# Shaping a minibinder against a phage VRR-NUC protein

The target is a VRR-NUC domain containing protein from an uncultured Caudovirales phage.

Target sequence: MEMTESEFKDIIIAVAKRYGWLIHHDLPAQNSRGRWGTHIQGDVGFPDLVLLHPVSGKLYIVELKSDKGKLTPGQKRWMMAFENAGIYNTVLKPNDMEYALYLLTNHQI

Starting binder sequence: QEEEDESEEEGEEYIEEIIEAAKDNRIRHIAKMLFRSIKRLKKRRPAEEARELARLLMEVLVSMLKRKGFYGDAEKIEKVLEKQ

This is the structural model for those sequences.
């Protein structure tokens, strides 16, 4: 009965598009053997969303999870590295909906 | 304070109706989360901005309802959005 990560992502992307964000995200794909996965070159665990507002210049690196979801070791490594670089990054869950909407809609300086 | 009785109140009432009438528990939960978020945002934002966000969230809910096959519920919300 909990909101899924996919349902939460749909809401976040719809709001981000309406408020003018550039969005990068990956979609899972099935390989020839029916397994789901994301095809990448490099280190696994990159955050789900990169949000860049072209007018304000705000950049958010966001990992989306269901309320019960946990970060993988790769996700933790990427997020720590972003933090060390001084780049804002966060994990958002459905329980964070109000904060997520605030981030997306309060992009003005 | 003489404010117009606008569609934002109507939209919130339809979200409440969806919460009460939805047969799909997941859709009911999503509607509850959106309703709560809208109410909290209205306390912290100008009325026009809150109205615009509420409309967007109702449009998202319509899209999710249609994907789940709940076309009657989706039409109710669409009618509110069209009266604006």
């Amino acid at each position: 009965m909990e909101m899924t990560e996919s349902e939460f992502k749909d809401i976040i992307i719809a709001v981000a598009k309406r408020y003018g964000w550039l969005i990068h995200h990956d979609l899972p794909a099935q390989n020839s053997r029916g397994r789901w996965g994301t095809h990448i070159q490099g280190d696994v665990g990159f955050p789900d969303l990169v949000l860049l507002h072209p007018v304000s210049g705000k950049l958010y690196i966001v990992e989306l999870k269901s309320d019960k979801g946990k970060l993988t070791p790769g996700q933790k490594r990427w997020m720590m590295a972003f933090e060390n670089a001084g780049i804002y990054n966060t994990v958002l869950k459905p329980n964070d909906m109000e904060y997520a909407l605030y981030l997306l809609t309060n992009h003005q300086i | 304070q003489e404010e117009e009785d606008e569609s934002e109140e109507e939209g919130e009432e339809y979200i409440e109706e969806i919460i009460e009438a939805a047969k799909d528990n997941r859709i009911r939960h999503i509607a509850k989360m959106l309703f709560r978020s809208i109410k909290r945002l209205k306390k912290r934002r100008p009325a026009e901005e809150a109205r615009e966000l509420a409309r967007l969230l109702m449009e998202v809910l319509v899209s999710m309802l249609k994907r789940k096959g709940f076309y009657g519920d989706a039409e109710k919300i669409e009618k509110v959005l069209e009266k604006q």

All structures and binding outcomes here are computed predictions, and none has been measured in an experiment.

## Helix 2 and the target surface beneath it

The first design makes the swap R26→E in binder helix 2, where arginine forms a salt bridge with target E7 and a hydrogen bond to the backbone of target E2. Given this swap, the model expects diminished binding. E26 puts a negative charge beside target E7, so repulsion probably replaces attraction. The parent sequence, meaning the best design so far, stays as it is; only swaps that improve on it are carried forward.

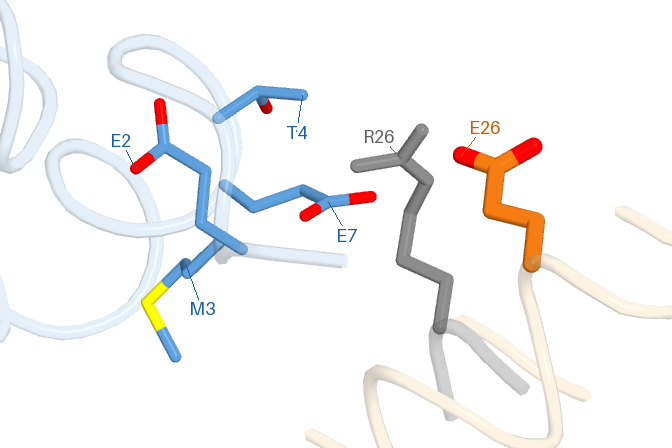
R26→E near target E2 and E7, with the old side chain gray, the new one orange and target residues blue. In every panel, a dashed line is a polar contact in that particular model; only those that persist from model to model count as bonds in the text.

Next comes I30→L, at an isoleucine resting against target M3 and E7. Carrying it, the binder is predicted to be no different from the parent sequence. Leucine loses touch with E7 but keeps M3, which suggests that either isomer supplies the hydrophobic contact.

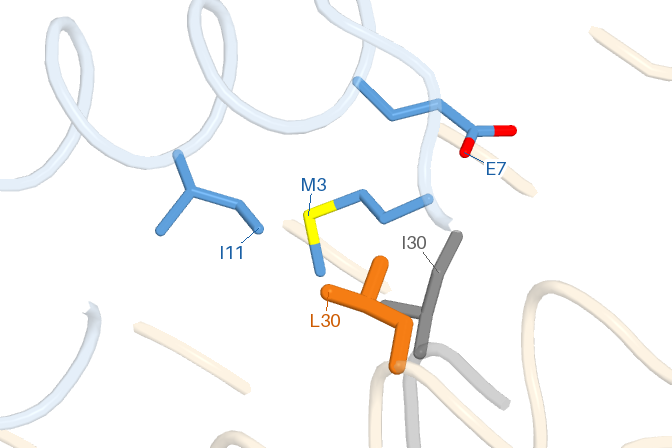
I30→L beside target M3, E7 and I11.

S37→A replaces a serine that only grazes target M97, E98 and L101. Modelled binding improves, and A37 joins the parent sequence. Alanine settles against M97 and E98, although binder E59 loses its salt bridge to target R18. Burying a hydroxyl without a partner is costly and alanine favors helices, so both effects may contribute.

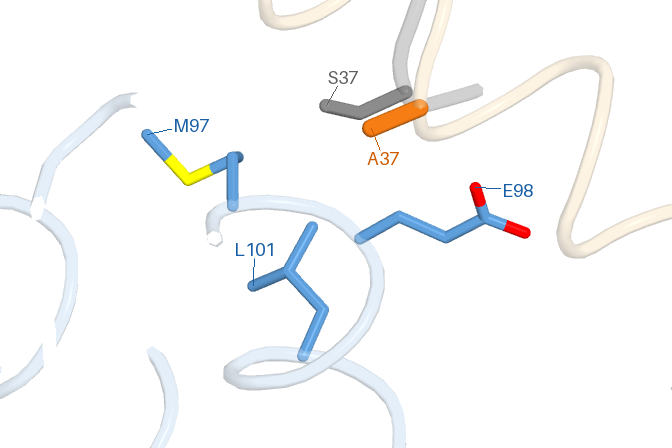
S37→A facing target M97, E98 and L101.

## Side chains along helices 2 and 3

In helix 3, M64→I changes a methionine lying against target E7 and I11. Should the binder carry it, its affinity is expected to hold steady. The shorter isoleucine only brushes E7, so the methionine's contacts appear dispensable in this setting.

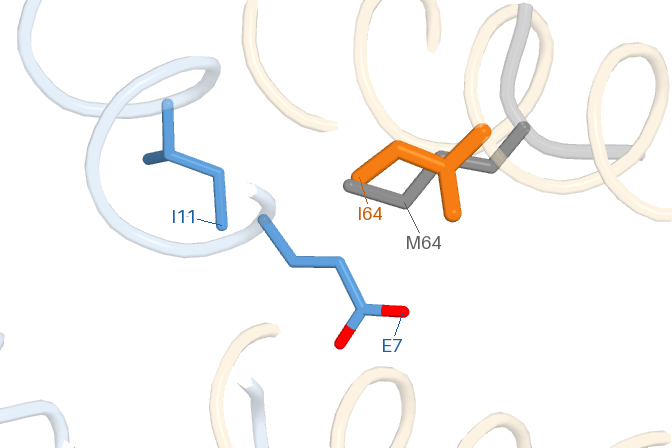
M64→I near target E7 and I11.

E52→Q neutralizes a glutamate that forms a salt bridge with target R18. In the prediction, this swap seems inconsequential for binding. Glutamine hardly reaches R18. Salt bridges exposed to water often contribute little, which may be the case here.

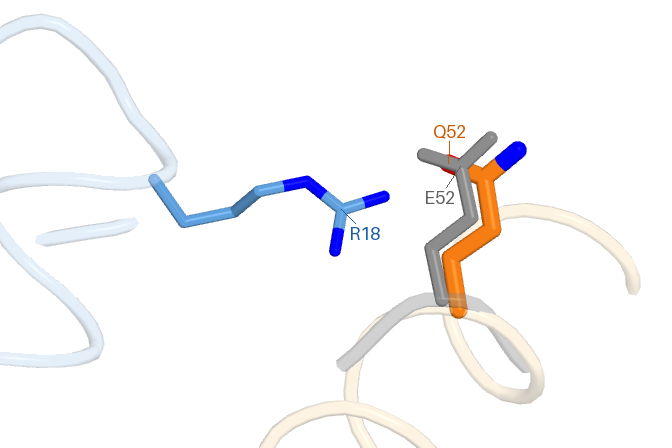
E52→Q beside target R18.

Back in helix 2, L41→Q puts a polar side chain where leucine meets target L101 and Y102. The model expects unaltered binding. Glutamine makes only glancing contact with target E98 and L101. Meanwhile binder H29 reaches target E2 and M3, and binder E59 pairs with target R18 again, perhaps offsetting the loss.

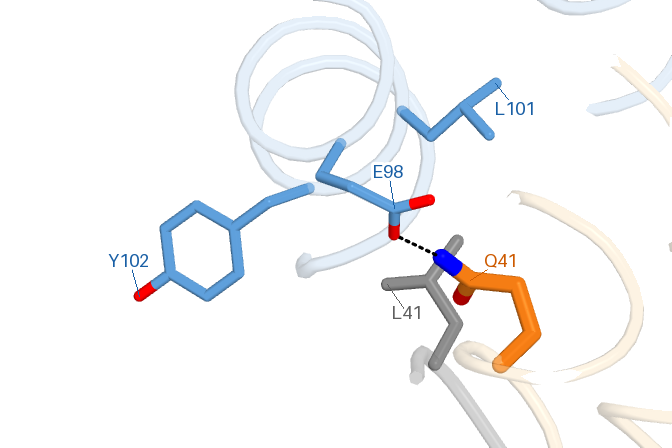
L41→Q near target E98, L101 and Y102.

L34→I reshapes a side chain touching target I11 and M97. The resulting binder is predicted to be about as strong as the parent sequence. Isoleucine has no lasting contact with the target, but gains elsewhere, including binder M33 against target M3 and binder L53 against target Y19, may compensate.

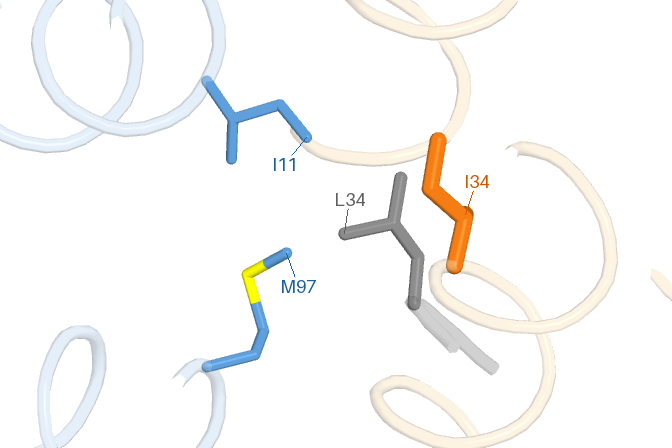
L34→I beside target I11 and M97.

## Around the target's N-terminus

R26→H replaces the arginine that touches target M1, bonds to the backbone of target E2 and pairs with target E7. Computed binding improves, and H26 is carried forward. Histidine lies against M1, E2 and E7 and forms a hydrogen bond to E7. A salt bridge is apparently unnecessary: a compact ring that can donate a hydrogen bond may fit better than arginine, without the repulsion glutamate brings.

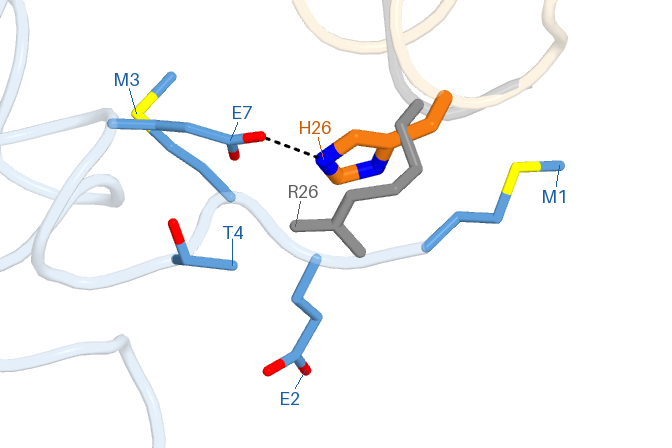
R26→H among target M1, E2, M3 and E7.

The next design is M33→I/F70→E. Binder M33 touches target P94, while F70 sits in a binder loop with no persistent target contact. With both swaps, affinity is expected to rise, and both enter the parent sequence. I33 now meets target M3 and M97, and E70 makes no lasting contact. Fitting between these methionines is a plausible benefit, but neither swap is tested alone.

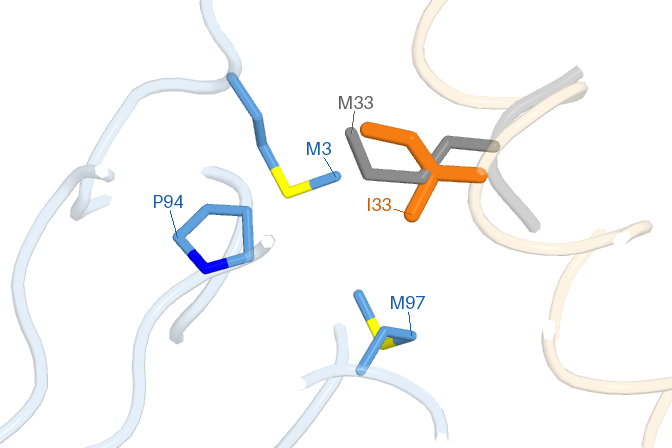
M33→I near target M3, P94 and M97.

H29→N alters a helix 2 histidine that skims target M1 and M3. Placed in the parent sequence, it seems unfavorable to predicted binding. Asparagine rests on M1 and forms a hydrogen bond to its backbone, so the contacts do not explain the decline. An added hydrogen bond is no guarantee of a gain.

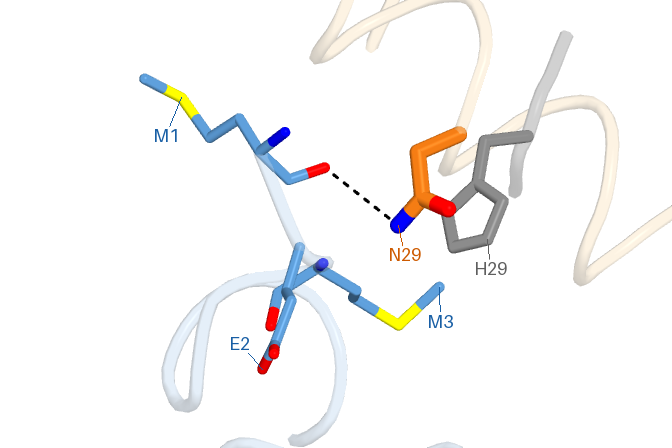
H29→N beside target M1, E2 and M3.

## The hydrophobic middle of the interface

V60→T/M64→I changes neighboring turns of helix 3, where V60 touches target I11 and M64 touches target E7 and I11. Given this pair, the model expects improved binding, and both swaps are kept. T60 covers target I11 and A14, and I64 covers target E7, D10 and I11. Binder L57 also reaches target L101, and binder K68 reaches target E7. Since M64→I alone is neutral in an earlier parent sequence, the gain may come from threonine or from the pair seating the helix differently.

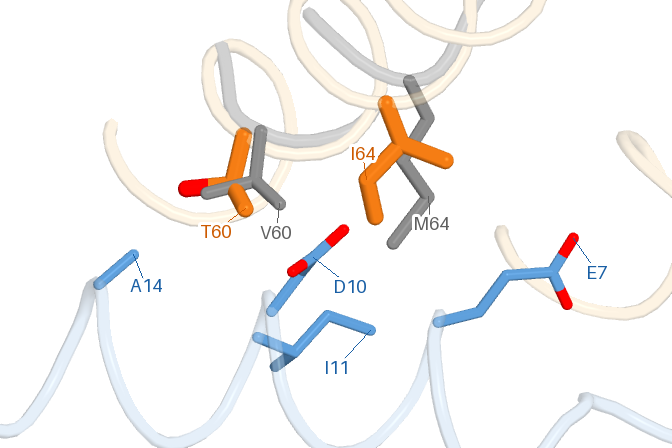
V60→T/M64→I against target E7, D10, I11 and A14.

In I30→L/R45→V, the isoleucine contacts target M3, and the arginine, in the loop after helix 2, leans on target T105 and forms a hydrogen bond with it. This binder is predicted to match the parent sequence. L30 touches target M3 and E7, while V45 trades T105 for target Y102. The hydrogen bond seems replaceable, at least in this combination.

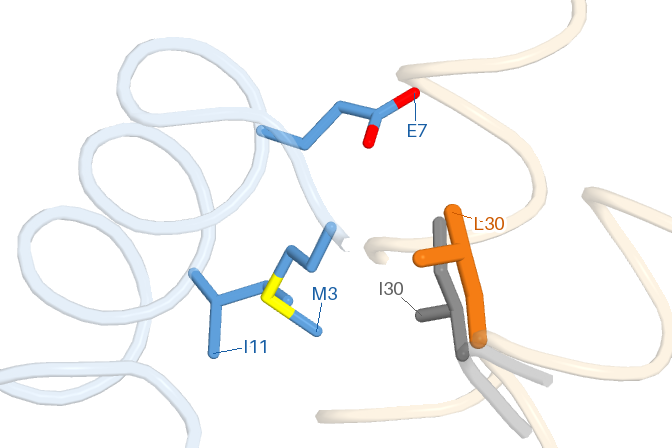
I30→L near target M3, E7 and I11.

I30→L/I33→V changes two residues that touch target M3, with I33 also reaching target M97. Modelled binding deteriorates. Both new side chains keep M3, but binder positions 33, 34 and 37 all lose M97. Because I30→L is neutral in earlier designs, the shorter valine is the likelier cause, though it is not tested alone.

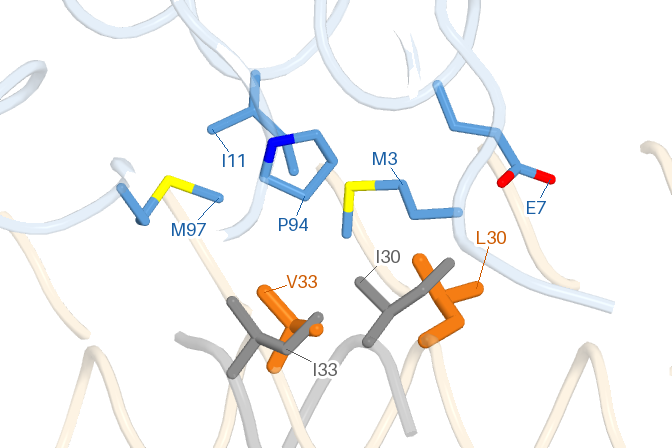
I30→L/I33→V among target M3, E7, I11, P94 and M97.

L53→F/L57→R replaces two helix 3 leucines: L53 lies against target V15 and T105, and L57 against target L101. Should the binder carry both, its affinity is expected to fall sharply. The model cannot place this binder on the target with confidence, so no new contacts can be read. A bulky ring and a buried charge could each disrupt this largely nonpolar patch, and their effects cannot be separated.

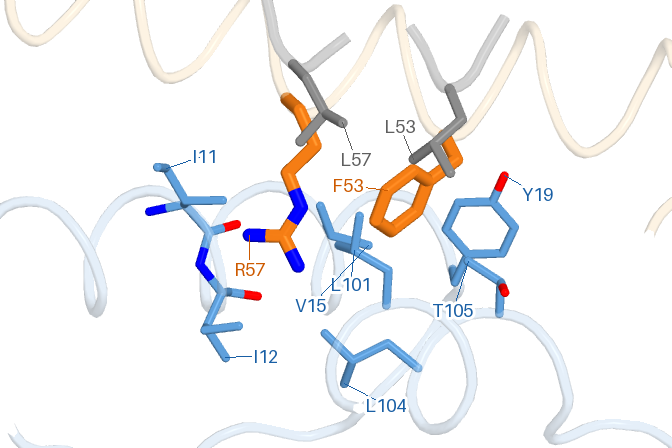
L53→F/L57→R laid onto the parent sequence's pose, near target V15, Y19, L101 and T105.

## The charged rim

R40→Q/R45→T removes two arginines, one in a salt bridge with target E98 and the other hydrogen-bonded to target T105. The pair seems inconsequential for predicted binding. Q40 still rests on E98, T45 has no stable target contact, and binder E49 gains a hydrogen bond to target Y19. Either the arginines contribute little or the new contact makes up for them.

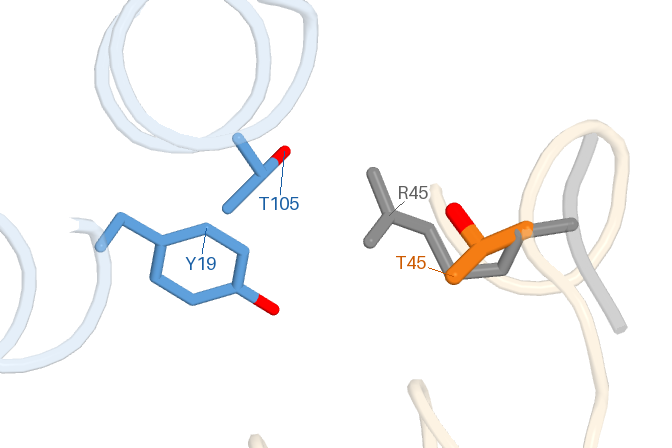
R45→T near target Y19 and T105.

G11→I/R40→K changes a glycine in binder helix 1, which has no regular target contact, and the arginine paired with target E98. Given these swaps, the model expects diminished binding. Lysine preserves the salt bridge and the new isoleucine stays off the target, while binder L57 loses target L101. Extra bulk at binder position 11 might disturb the helical bundle, but lysine cannot be ruled out.

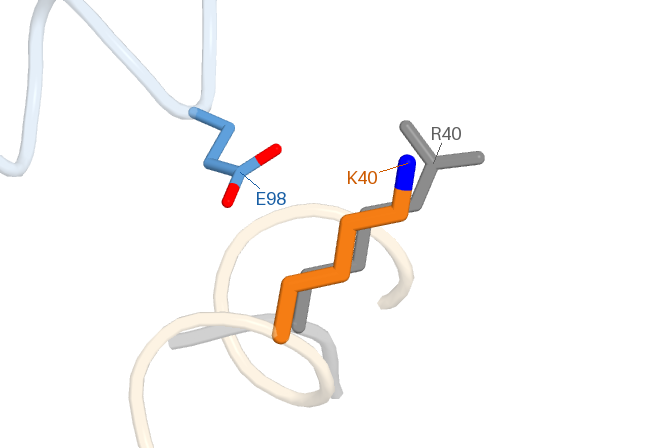
R40→K beside target E98.

In R67→K/I77→V, the helix 3 arginine forms a salt bridge with target D10, and the helix 4 isoleucine has no sustained target contact. Carrying both swaps, the binder is predicted to be far weaker than the parent sequence. K67 still pairs with D10 and V77 remains off the interface, so the contacts leave the drop unexplained. Arginine's broader hydrogen bonding or isoleucine's packing within the binder could matter.

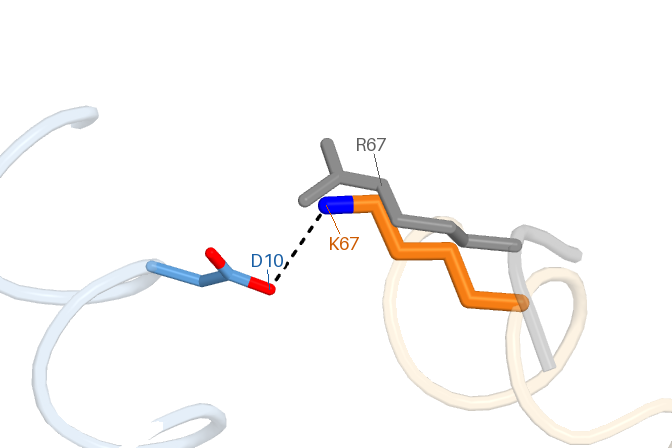
R67→K beside target D10.

K68→R replaces a helix 3 lysine that lies along target E7 and forms a salt bridge with it. Computed binding remains comparable, so K68 stays. Arginine keeps the salt bridge without the close packing, suggesting that either positive side chain serves.

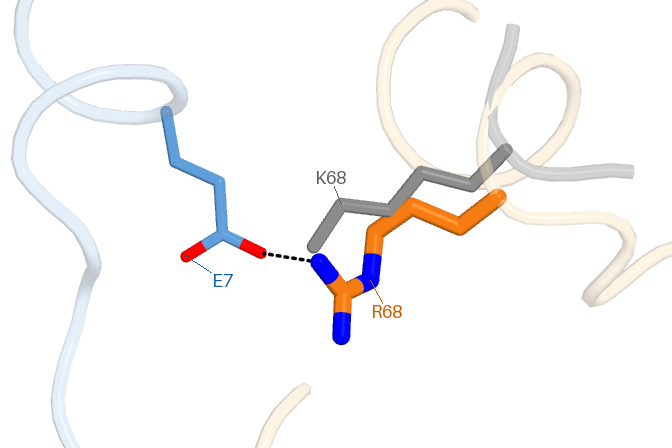
K68→R beside target E7.

## The interface as a whole

The best design carries R26→H/M33→I/S37→A/V60→T/M64→I/F70→E. Its predicted binding is far better than that of the starting binder, and its interface is modelled with confidence.

Final binder sequence: QEEEDESEEEGEEYIEEIIEAAKDNHIRHIAKILFRAIKRLKKRRPAEEARELARLLMETLVSILKRKGEYGDAEKIEKVLEKQ

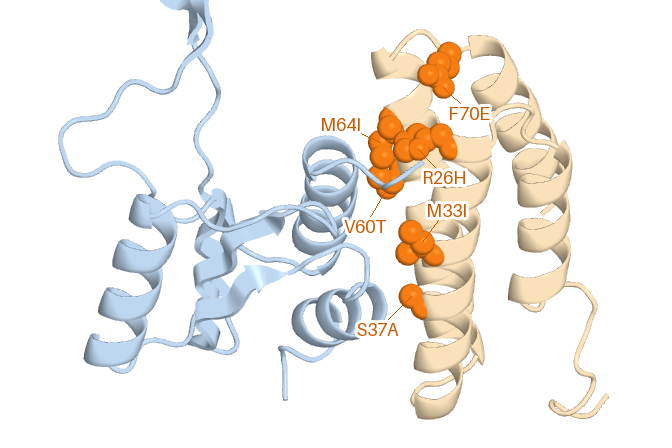
The final complex, with the target pale blue, the binder pale orange and side chains that differ from the start as orange spheres.

The predictions favor a binder that lays helices 2 and 3 over the target's nonpolar M3, I11, V15, M97 and L101, with polar partners for the acidic residues nearby. On binder helix 2, they favor histidine at 26 to hydrogen-bond with target E7 and a small alanine at 37 against target M97 and E98. Single swaps support both choices. Isoleucine at 33, spanning target M3 and M97, is favored too, although its gain comes together with binder E70.

On helix 3, the favored arrangement keeps leucines at 53 and 57, pairs T60 with I64 over target I11, and offers R67 to target D10 and a positive residue at 68 to target E7. Binder positions 30, 34, 41, 45 and 52 each tolerate a substitution without a predicted gain.

The predictions argue against an acid at binder position 26 and asparagine at 29. They also disfavor I30→L/I33→V and G11→I/R40→K, and most strongly L53→F/L57→R and R67→K/I77→V, each judged only as a pair. Even conservative swaps that preserve a salt bridge can carry a large predicted cost.